# Antibody contacts with a DUF4148 domain-containing protein

## The starting interface

The starting design was an antibody Fv directed at a DUF4148 domain-containing protein from Betaproteobacteria. All structures and effects described here were computed, and none was confirmed by experiment.

Target: MRISPIALVLFGALSLPAFAQAPAKDPTATPGIDKRRATQQQRIDQGVASGQITEREAARLQKGQARVERMKERAKADGKVTKQERARIHQAQNVESRKIAREKRDRQQRR

Starting design: VH: QVQLVQSGAEVKKPGSSVKVSCKASGYTFSTYAIHWVRQAPGQGLEWMGVINTGSGGADYNQRFKGRVTITADESTSTAYMELSSLRSEDTAVYYCARPEIKSYVLAYWGQGTLVTVSS VL: DIVMTQTPLSLSVTPGQPASISCRSSRSLQLSEDTSSLHWYLQKPGQSPQLLIYKASNRAIGVPDRFSGSGSGTDFTLKISRVEAEDVGVYYCSQQYDRPYTFGQGTKLEIK

Predicted complex (target, then binder):
């Protein structure tokens, strides 16, 4: 990568504003949302593996995960994800988190 | 290595009970369910039930209607299946099995325990 | 309960020839557009069931590529492209979509 500004040459020692700057953040990046998705998927997988929920119940929870993913992709469509859009997606993830917890507590009658 | 080792063969009289053990090793016992499946001689496979080894919660095939009890002892990494009021049609090989985390499929099976019910 | 129906129940095959086993469920086993809770096991004489194919089409670790699975919804097929002597045993399809888990009646494969 070449730094081309002639103004940097004037100082020679690189008044280095380019070095001092962090890379620009990607306006479509959703690292918090992505981490929550991964964690919620792990909770579903462990629920099935431990016998807390059935595969049929997990399939219902996966539909909720797919809905949040569609919200995320729609929010990315215009080249940035707004603060309001991030909040709405996080709210949807809160709903999904509660559904997972409920399915793990909602054991069809013990026998 | 995931391993499920079951107790030895048993001969029982009608009306009695049997308790088969399944000792797990090679993984964290409390994070995976243990399922029980039986197979009568010359017959297919029949799912009996499952236990959440961490919570102790169990779910049963209704066909056995109160005759089966599945338990787990976390301190010994051992699951148990007890079948009461035995009949001759309960003569079978009894298997324990554990799911795989990502696929959820029953991928690890014990060697089987033959229970013979006869007078 | 979800009923699993296998055909044929018995199969006698010349070594090196293909074999095909059908499994039908009384309900859809679809978990998503791409996955079904349908699995295939082989029980060799005197052994525990061993997993061959999971979720309709995925080979388990160590299963030769002459075994393949296909299908979705309610209709599934296990194929063996060239049967070998070690393939002898009883093949079961199984659903783990809903409880109780259920199995097909089994298909006994023998060598002519």
């Amino acid at each position: 990568m070449r730094i081309s500004p002639i103004a940097l040459v004037l100082f020679g020692a690189l008044s280095l504003p380019a070095f001092a700057q962090a890379p620009a953040k990607d306006p479509t990046a959703t690292p918090g949302i992505d981490k929550r998705r991964a964690t919620q998927q792990q909770r579903i997988d462990q629920g099935v593996a431990s016998g807390q929920i059935t595969e049929r119940e997990a399939a219902r929870l996966q539909k909720g995960q797919a809905r949040v993913e569609r919200m995320k992709e729609r929010a990315k469509a215009d080249g940035k994800v707004t603060k309001q859009e991030r909040a709405r997606i996080h709210q949807a993830q809160n709903v999904e988190s509660r559904k997972i917890a409920r399915e793990k507590r909602d054991r069809q009658q013990r026998r | 290595q995931v391993q499920l080792v079951q107790s030895g063969a048993e001969v029982k009289k009608p009306g009695s009970s049997v308790k088969v053990s399944c000792k797990a090793s090679g993984y964290t016992f409390s994070t995976y369910a243990i399922h029980w499946v039986r197979q009568a001689p010359g017959q297919g496979l029949e799912w009996m039930g499952v236990i959440n080894t961490g919570s102790g919660g169990a779910d049963y095939n209704q066909r056995f209607k109160g005759r089966v009890t599945i338990t787990a002892d976390e301190s010994t990494s051992t699951a148990y299946m007890e079948l009461s009021s035995l009949r001759s049609e309960d003569t079978a090989v009894y298997y324990c099995a554990r799911p795989e985390i990502k696929s959820y499929v029953l991928a690890y099976w014990g060697q089987g325990t033959l229970v013979t019910v006869s007078s | 309960d979800i009923v699993m129906t296998q055909t044929p129940l018995s199969l006698s095959v010349t070594p090196g020839q293909p074999a095909s086993i059908s499994c039908r469920s009384s309900r859809s086993l679809q978990l998503s557009e791409d996955t079904s809770s349908l699995h295939w096991y082989l029980q060799k004489p005197g052994q525990s069931p061993q997993l061959l194919i999971y979720k309709a089409s995925n080979r388990a670790i160590g299963v030769p590529d002459r075994f393949s699975g296909s299908g979705s919804g309610t209709d599934f097929t296990l194929k063996i492209s060239r049967v070998e002597a070690e393939d002898v045993g009883v093949y079961y399809c199984s659903q783990q979509y809903d409880r109780p888990y259920t199995f097909g009646q089994g298909t006994k494969l023998e060598i002519k």

Numbering is sequential along each chain. Antibody residues are marked heavy or light, and all others belong to the target.

The Fv sat across two target helices and the loop between them. On the first helix, heavy Y32 and P99 rested against target A49, while heavy A33 made a backbone hydrogen bond to it and, with heavy N52, touched target S50. Heavy I101 lay along target D45 and Q46. Heavy Y104 hydrogen-bonded to target D45 and reached across V48 to E55.

The light chain covered the loop and second helix. Light R99 hydrogen-bonded to the backbone of target G51, light S37 hydrogen-bonded to target E55, and light L31 lay against target E55 and A59. Target R56 made a backbone hydrogen bond with light Y97 and a salt bridge with light D98, and lay near the like charge of light R27.

## Target A49, the connecting loop and R56

The first mutant combined heavy S55L, heavy D59N and light D98N, and was predicted to diminish binding. Heavy L55 found a contact with target Q52, and heavy N59 grazed target R107 rather than R111. Light N98 gave up the salt bridge to target R56, although light Y97 gained a hydrogen bond there. The lost charge pairing was a plausible cause, but the swaps were not tested separately.

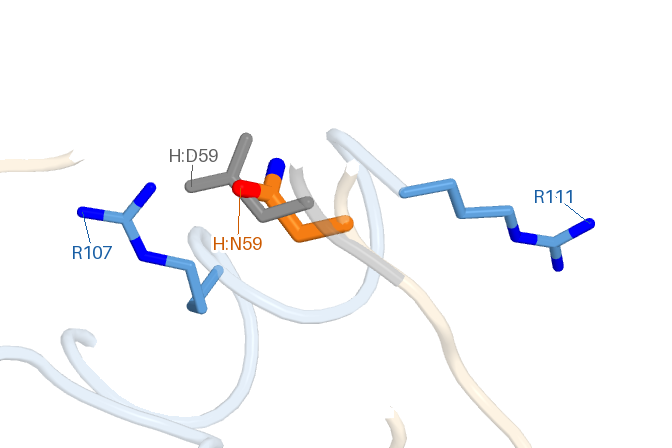
Heavy D59N near target R107 and R111, with the old side chain in gray, the new one in orange and target residues in blue. Only one of the repeated predictions is pictured each time, with dashes for its possible hydrogen bonds; some don't hold up in repeat predictions, and the text doesn't count them.

Heavy A33L with heavy P99S had a strongly negative predicted effect. The model could not place this mutant reliably. Both original residues had fitted against target A49, so leucine may have crowded the close backbone approach, or serine may have loosened a loop that proline held in shape.

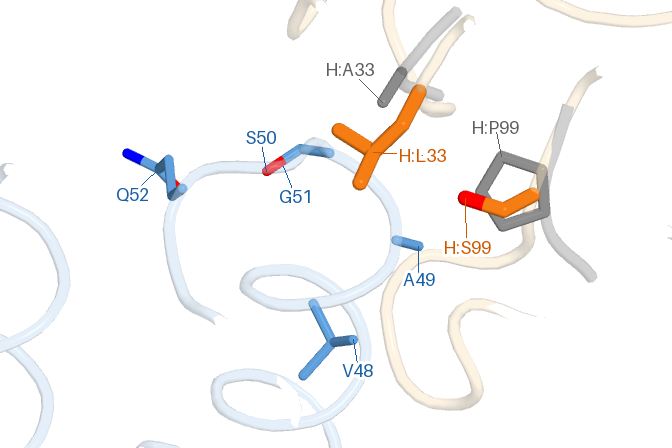
Heavy A33L and P99S, laid onto the earlier design's pose, beside target V48 through Q52.

For heavy Y32K with light R99Q, the predicted effect was negative, and the pose was uncertain. The pair removed an aromatic ring from target A49 and shortened the side chain that had reached target G51 and T54. Either change could have mattered, and the starting design remained the current lead.

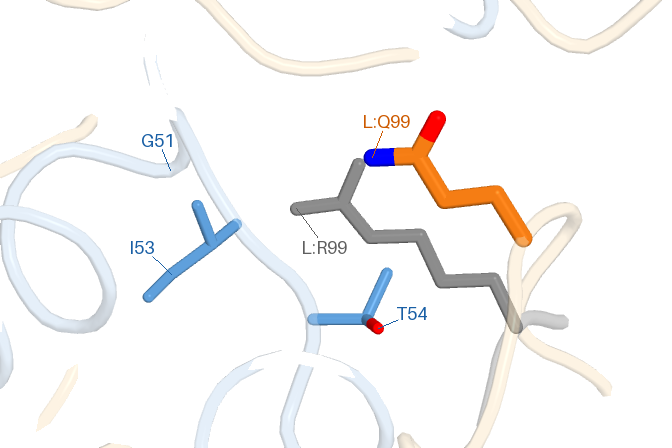
Light R99Q beside target G51, I53 and T54.

## Heavy CDR-H3 and the light chain around target E55

Heavy Y104F with light Q96K was predicted to boost binding, and this mutant became the current lead. Lacking a hydroxyl, heavy F104 lost the hydrogen bond to target D45 but lay against D45, V48 and A49. Light Q96 had only brushed target E55, whereas lysine settled against it and made a backbone hydrogen bond. Light H39 also gained a hydrogen bond to target E55, while heavy N52 and I101 lost their hold on target S50 and D45, respectively. A positive side chain near glutamate made chemical sense, though neither swap could be credited alone.

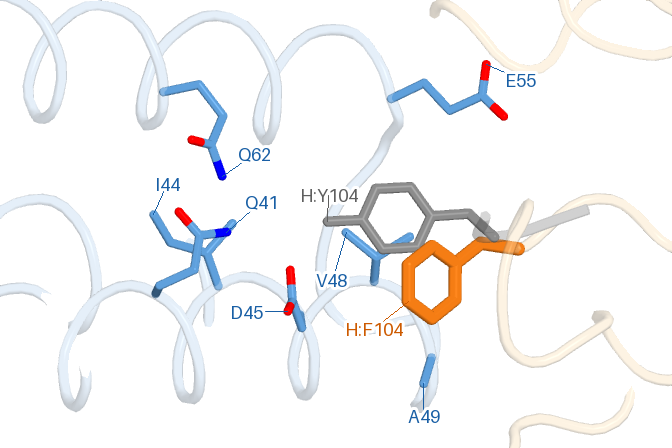
Heavy Y104F among target residues including D45, V48, A49 and E55.

Light L31F alone was predicted to diminish binding sharply. Leucine had lain against target E55 and A59, and with phenylalanine no dependable complex emerged. The larger ring may not have fitted the arrangement adopted by this lead.

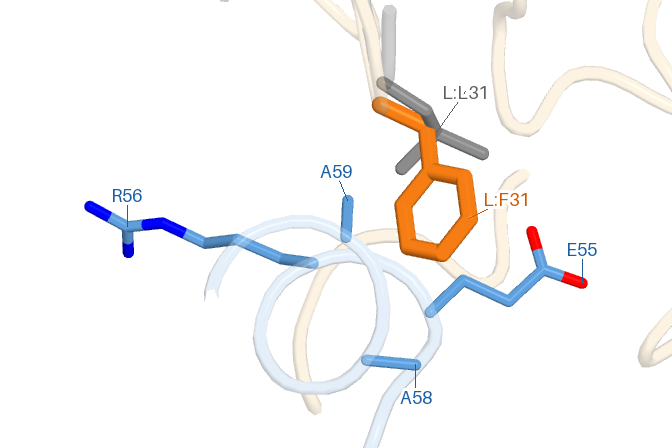
Light L31F, laid onto the earlier design's pose, near target E55, R56, A58 and A59.

The mutant carrying heavy N52T, heavy P99W and light K96H also had a strongly negative predicted effect. Its placement was unresolved. Tryptophan added considerable bulk near target A49, and histidine replaced the lysine at target E55. Heavy N52 had been only marginally involved, but individual costs could not be assigned.

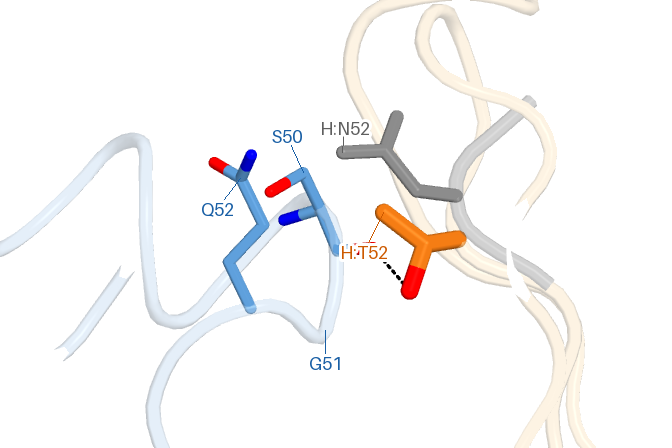
Heavy N52T near target S50, G51 and Q52.

Combining heavy F104Y, heavy A107L and light L31F gave a positive predicted effect and replaced the current lead. The pose shifted. Heavy Y104 recovered its hydrogen bond to target D45, and light F31 spread over target A58, A59 and Q62, where small alanines left room for a ring. Heavy N52 and I101 regained their lost contacts, while light K96 and H39 lost their hydrogen bonds to target E55. Heavy L107 made no lasting target contact. The value of light F31 thus appeared to depend on the accompanying heavy-chain residues.

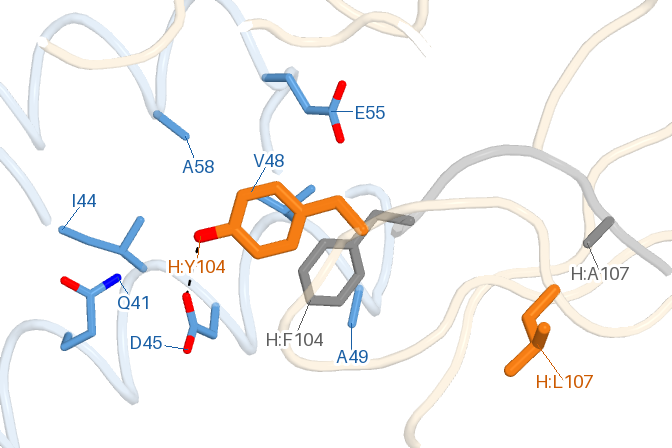
Heavy F104Y and A107L, with target residues including D45, V48, A49 and E55.

## The helix faces and nearby light-chain loops

Heavy I51V with heavy I101F left predicted binding about the same, and the current lead was kept. Valine, like isoleucine, only skimmed target S50. Heavy F101 extended its footprint from target D45 and Q46 to Q42 and A49, but the broader contact brought the pair no evident advantage.

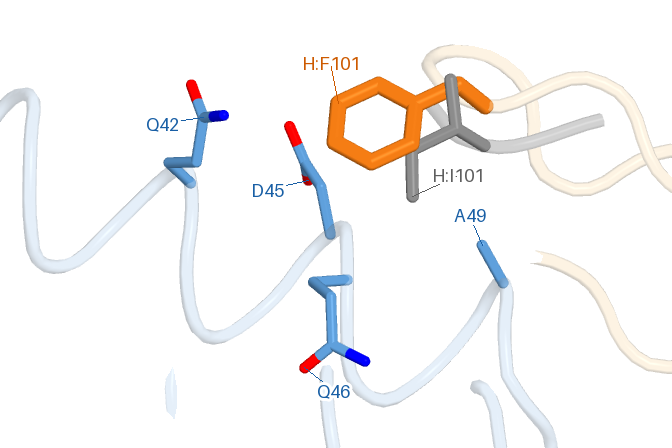
Heavy I101F along target Q42, D45, Q46 and A49.

Heavy Y104F, now on its own, was predicted to diminish binding greatly. No reliable pose was obtained once the hydroxyl that bonded to target D45 was gone. Phenylalanine had been tolerated alongside light L31, so the hydroxyl seemed to matter particularly when light F31 was present.

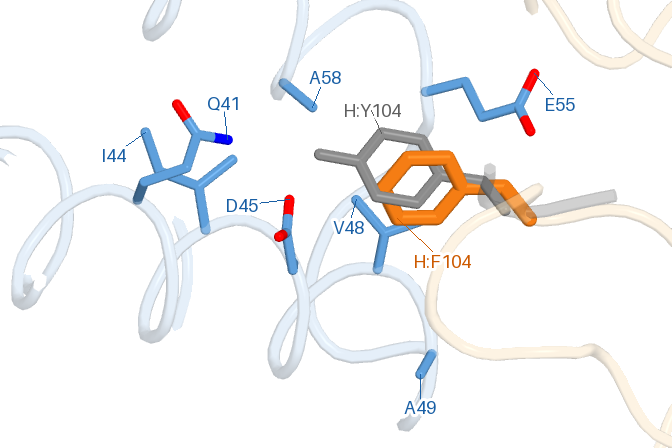
Heavy Y104F near target D45, V48, A49, E55 and A58.

The predicted effect of light D34N was essentially neutral, and the swap was not retained. Neither side chain engaged the target consistently, which fitted the indifference to charge here.

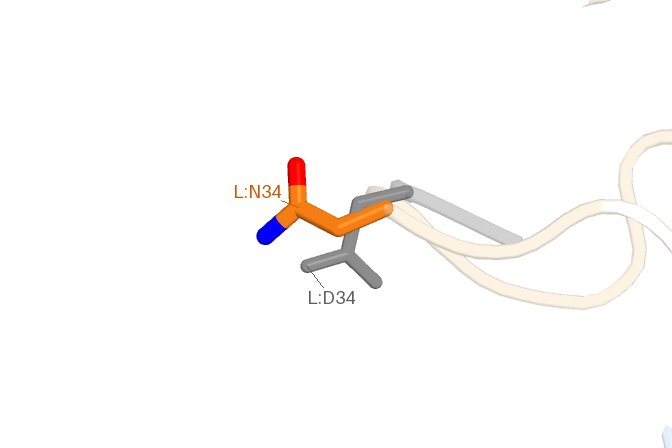
Light D34N, with no target residue close enough to be drawn.

Light F31I was predicted to diminish binding substantially. Isoleucine kept target A59 but lost A58 and Q62, and a new contact between heavy I101 and target A49 did not compensate. A shorter, branched side chain apparently covered too little of this helix face.

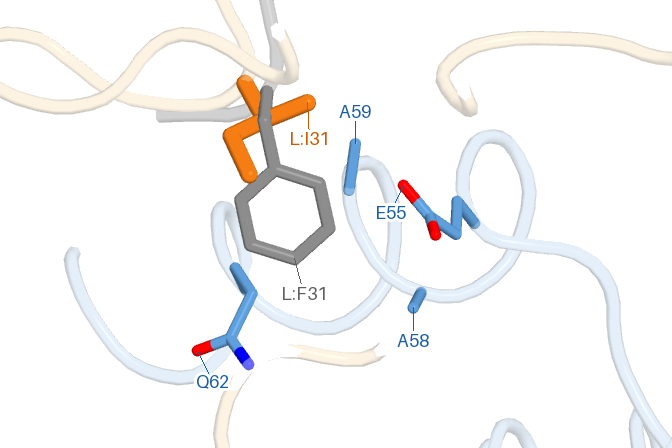
Light F31I facing target E55, A58, A59 and Q62.

With light Y101S the predicted effect was positive, and the mutant became the current lead. Neither tyrosine nor serine had a steady target contact, but light Y97 now rested against target E55. Removing the ring may have let CDR-L3 settle differently, although the contacts did not establish the cause.

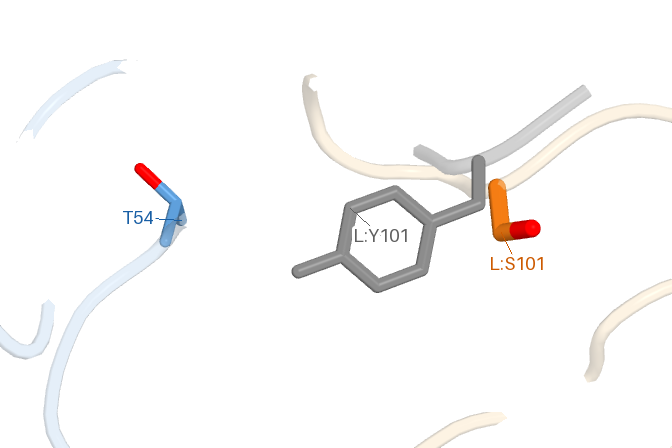
Light Y101S near target T54.

## The rim and the center of the site

Heavy N52Q, heavy S55E and light Y97K together were predicted to diminish binding severely. The complex could not be modelled with confidence. Lysine replaced a ring lying against target E55 and R56 and risked repulsion from that arginine. Lengthening heavy N52 beside target S50, or adding charge at the previously unengaged heavy S55, may also have contributed.

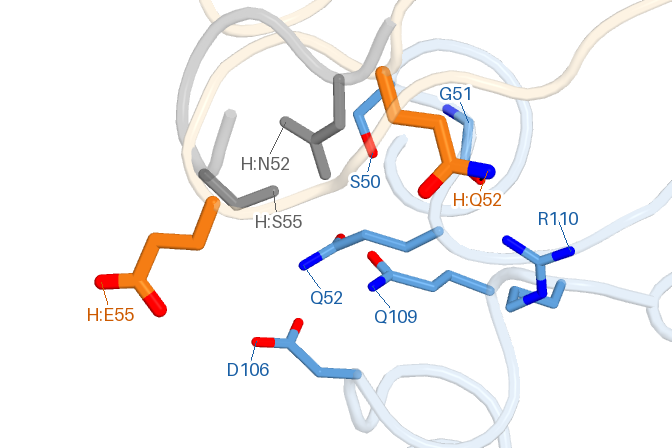
Heavy N52Q and S55E, with target S50, G51, Q52, D106, Q109 and R110.

Light R27D made little difference to predicted binding and was not carried forward. The arginine had no steady target contact in the current lead, whereas aspartate formed a salt bridge with target R56. Heavy D59 also paired with target R107, but light R99 came against that same positive residue. The repulsion may have offset the gains, or these peripheral bridges may have been worth little.

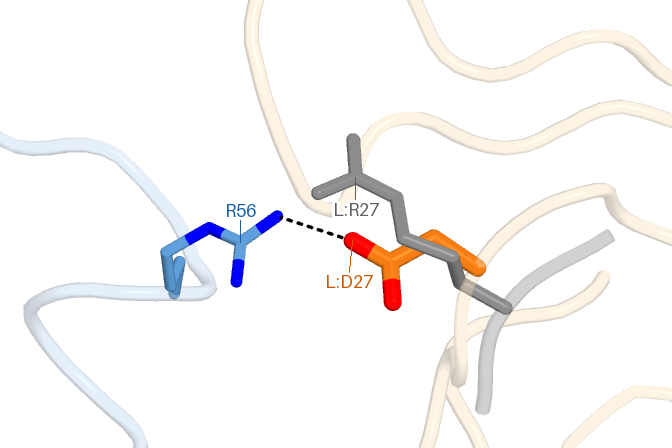
Light R27D beside target R56.

Heavy A58S with heavy Y104E had a large negative predicted effect. Heavy position 58 remained marginal, brushing target Q108 instead of R110 and R111. Heavy E104 made a backbone hydrogen bond to target E55 but abandoned D45 and V48. Heavy S103 gained a hydrogen bond to target E55, while heavy P99 and I101 lost contacts with the first helix and light K96 lost a salt bridge to target E55. Replacing a ring with an acid between two acidic target residues was the likelier cause.

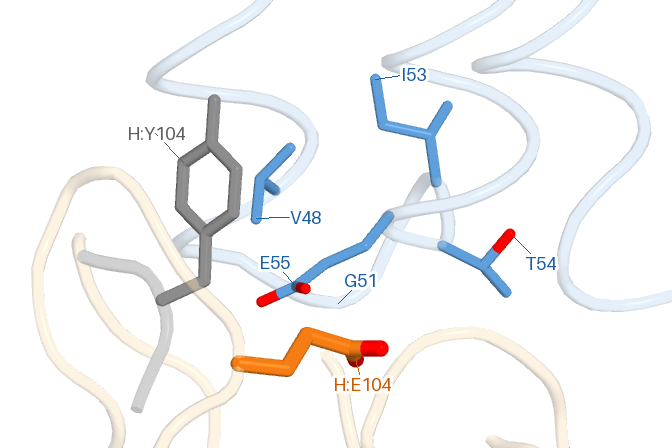
Heavy Y104E, with the old binder laid onto the new pose, near target V48, G51, I53, T54 and E55.

Heavy A33H was predicted to diminish binding markedly. It yielded no trustworthy pose. Alanine had allowed a backbone hydrogen bond to target A49 while fitting against S50, and histidine, like leucine earlier, probably needed more room than was available.

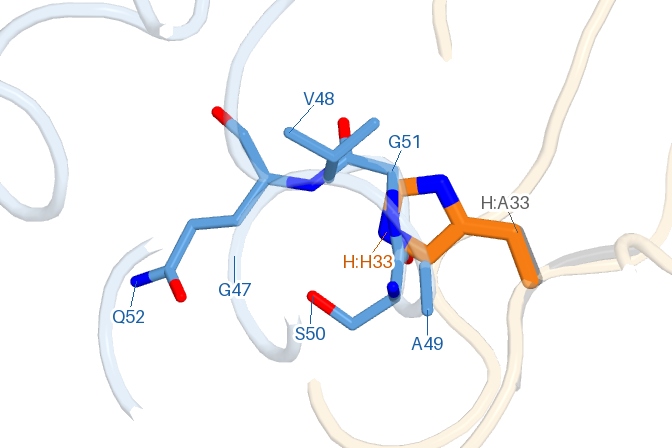
Heavy A33H, laid onto the earlier design's pose, beside target G47 through Q52.

Heavy Y104F, tested with light S101 in place, again had a strongly negative predicted effect. The ring kept target V48 and E55 but lost D45 altogether. Light R99 traded its hydrogen bond to target G51 for a salt bridge with E55, which light S37 and Y97 no longer held. The hydroxyl therefore seemed to support the arrangement of both chains in this background.

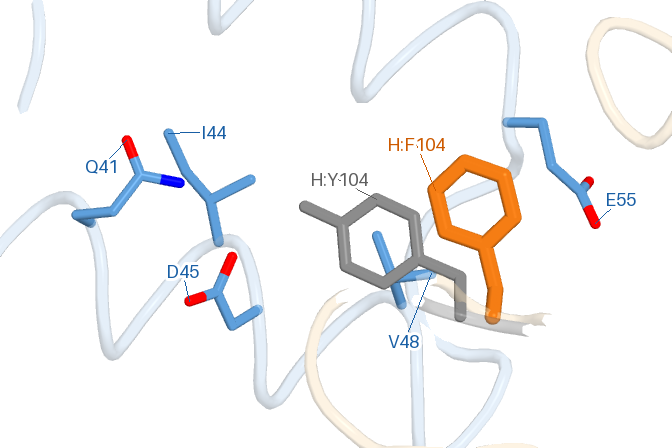
Heavy Y104F among target Q41, I44, D45, V48 and E55.

## What the target favored

The best design was the lead obtained with light Y101S. It differed from the start by heavy A107L and light L31F, Q96K and Y101S. Its modelled interface was confident, and its predicted binding was far better than that of the starting design.

Final design: VH: QVQLVQSGAEVKKPGSSVKVSCKASGYTFSTYAIHWVRQAPGQGLEWMGVINTGSGGADYNQRFKGRVTITADESTSTAYMELSSLRSEDTAVYYCARPEIKSYVLLYWGQGTLVTVSS VL: DIVMTQTPLSLSVTPGQPASISCRSSRSLQFSEDTSSLHWYLQKPGQSPQLLIYKASNRAIGVPDRFSGSGSGTDFTLKISRVEAEDVGVYYCSQKYDRPSTFGQGTKLEIK

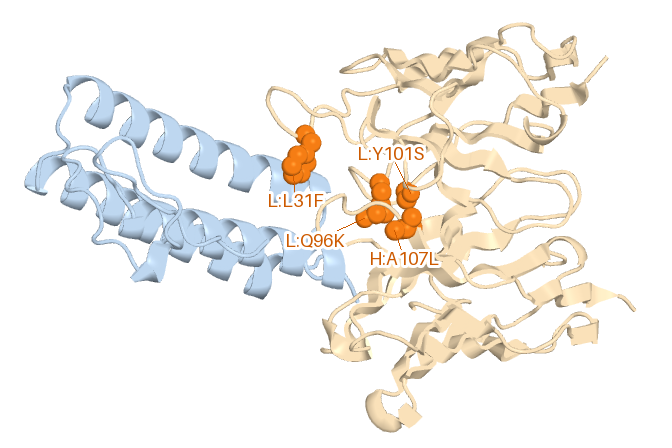
The final complex, with the target in pale blue, the binder in pale orange and side chains that differ from the start as orange spheres.

The predictions favored a tyrosine at heavy 104, bonding to target D45 and covering V48, together with a phenylalanine at light 31 over target A58, A59 and Q62. These choices appeared coupled, since light F31 fared well only alongside heavy Y104. Around target A49 and S50, the preferred arrangement kept a small alanine at heavy 33, flanked by heavy Y32, N52 and P99.

On the light chain, the favored design paired K96 with target E55 and D98 with target R56, while Y97 lay against both and R99 held the backbone of target G51. These roles rested on contacts and combined swaps rather than isolated tests. Serine was preferred to tyrosine at light 101, apparently for an indirect reason.

The predictions argued against bulk at heavy 33, isoleucine at light 31, and an acid or, alongside light F31, a phenylalanine at heavy 104. Mutants that added ring contact at heavy 101 or a salt bridge from light 27 offered no clear predicted gain.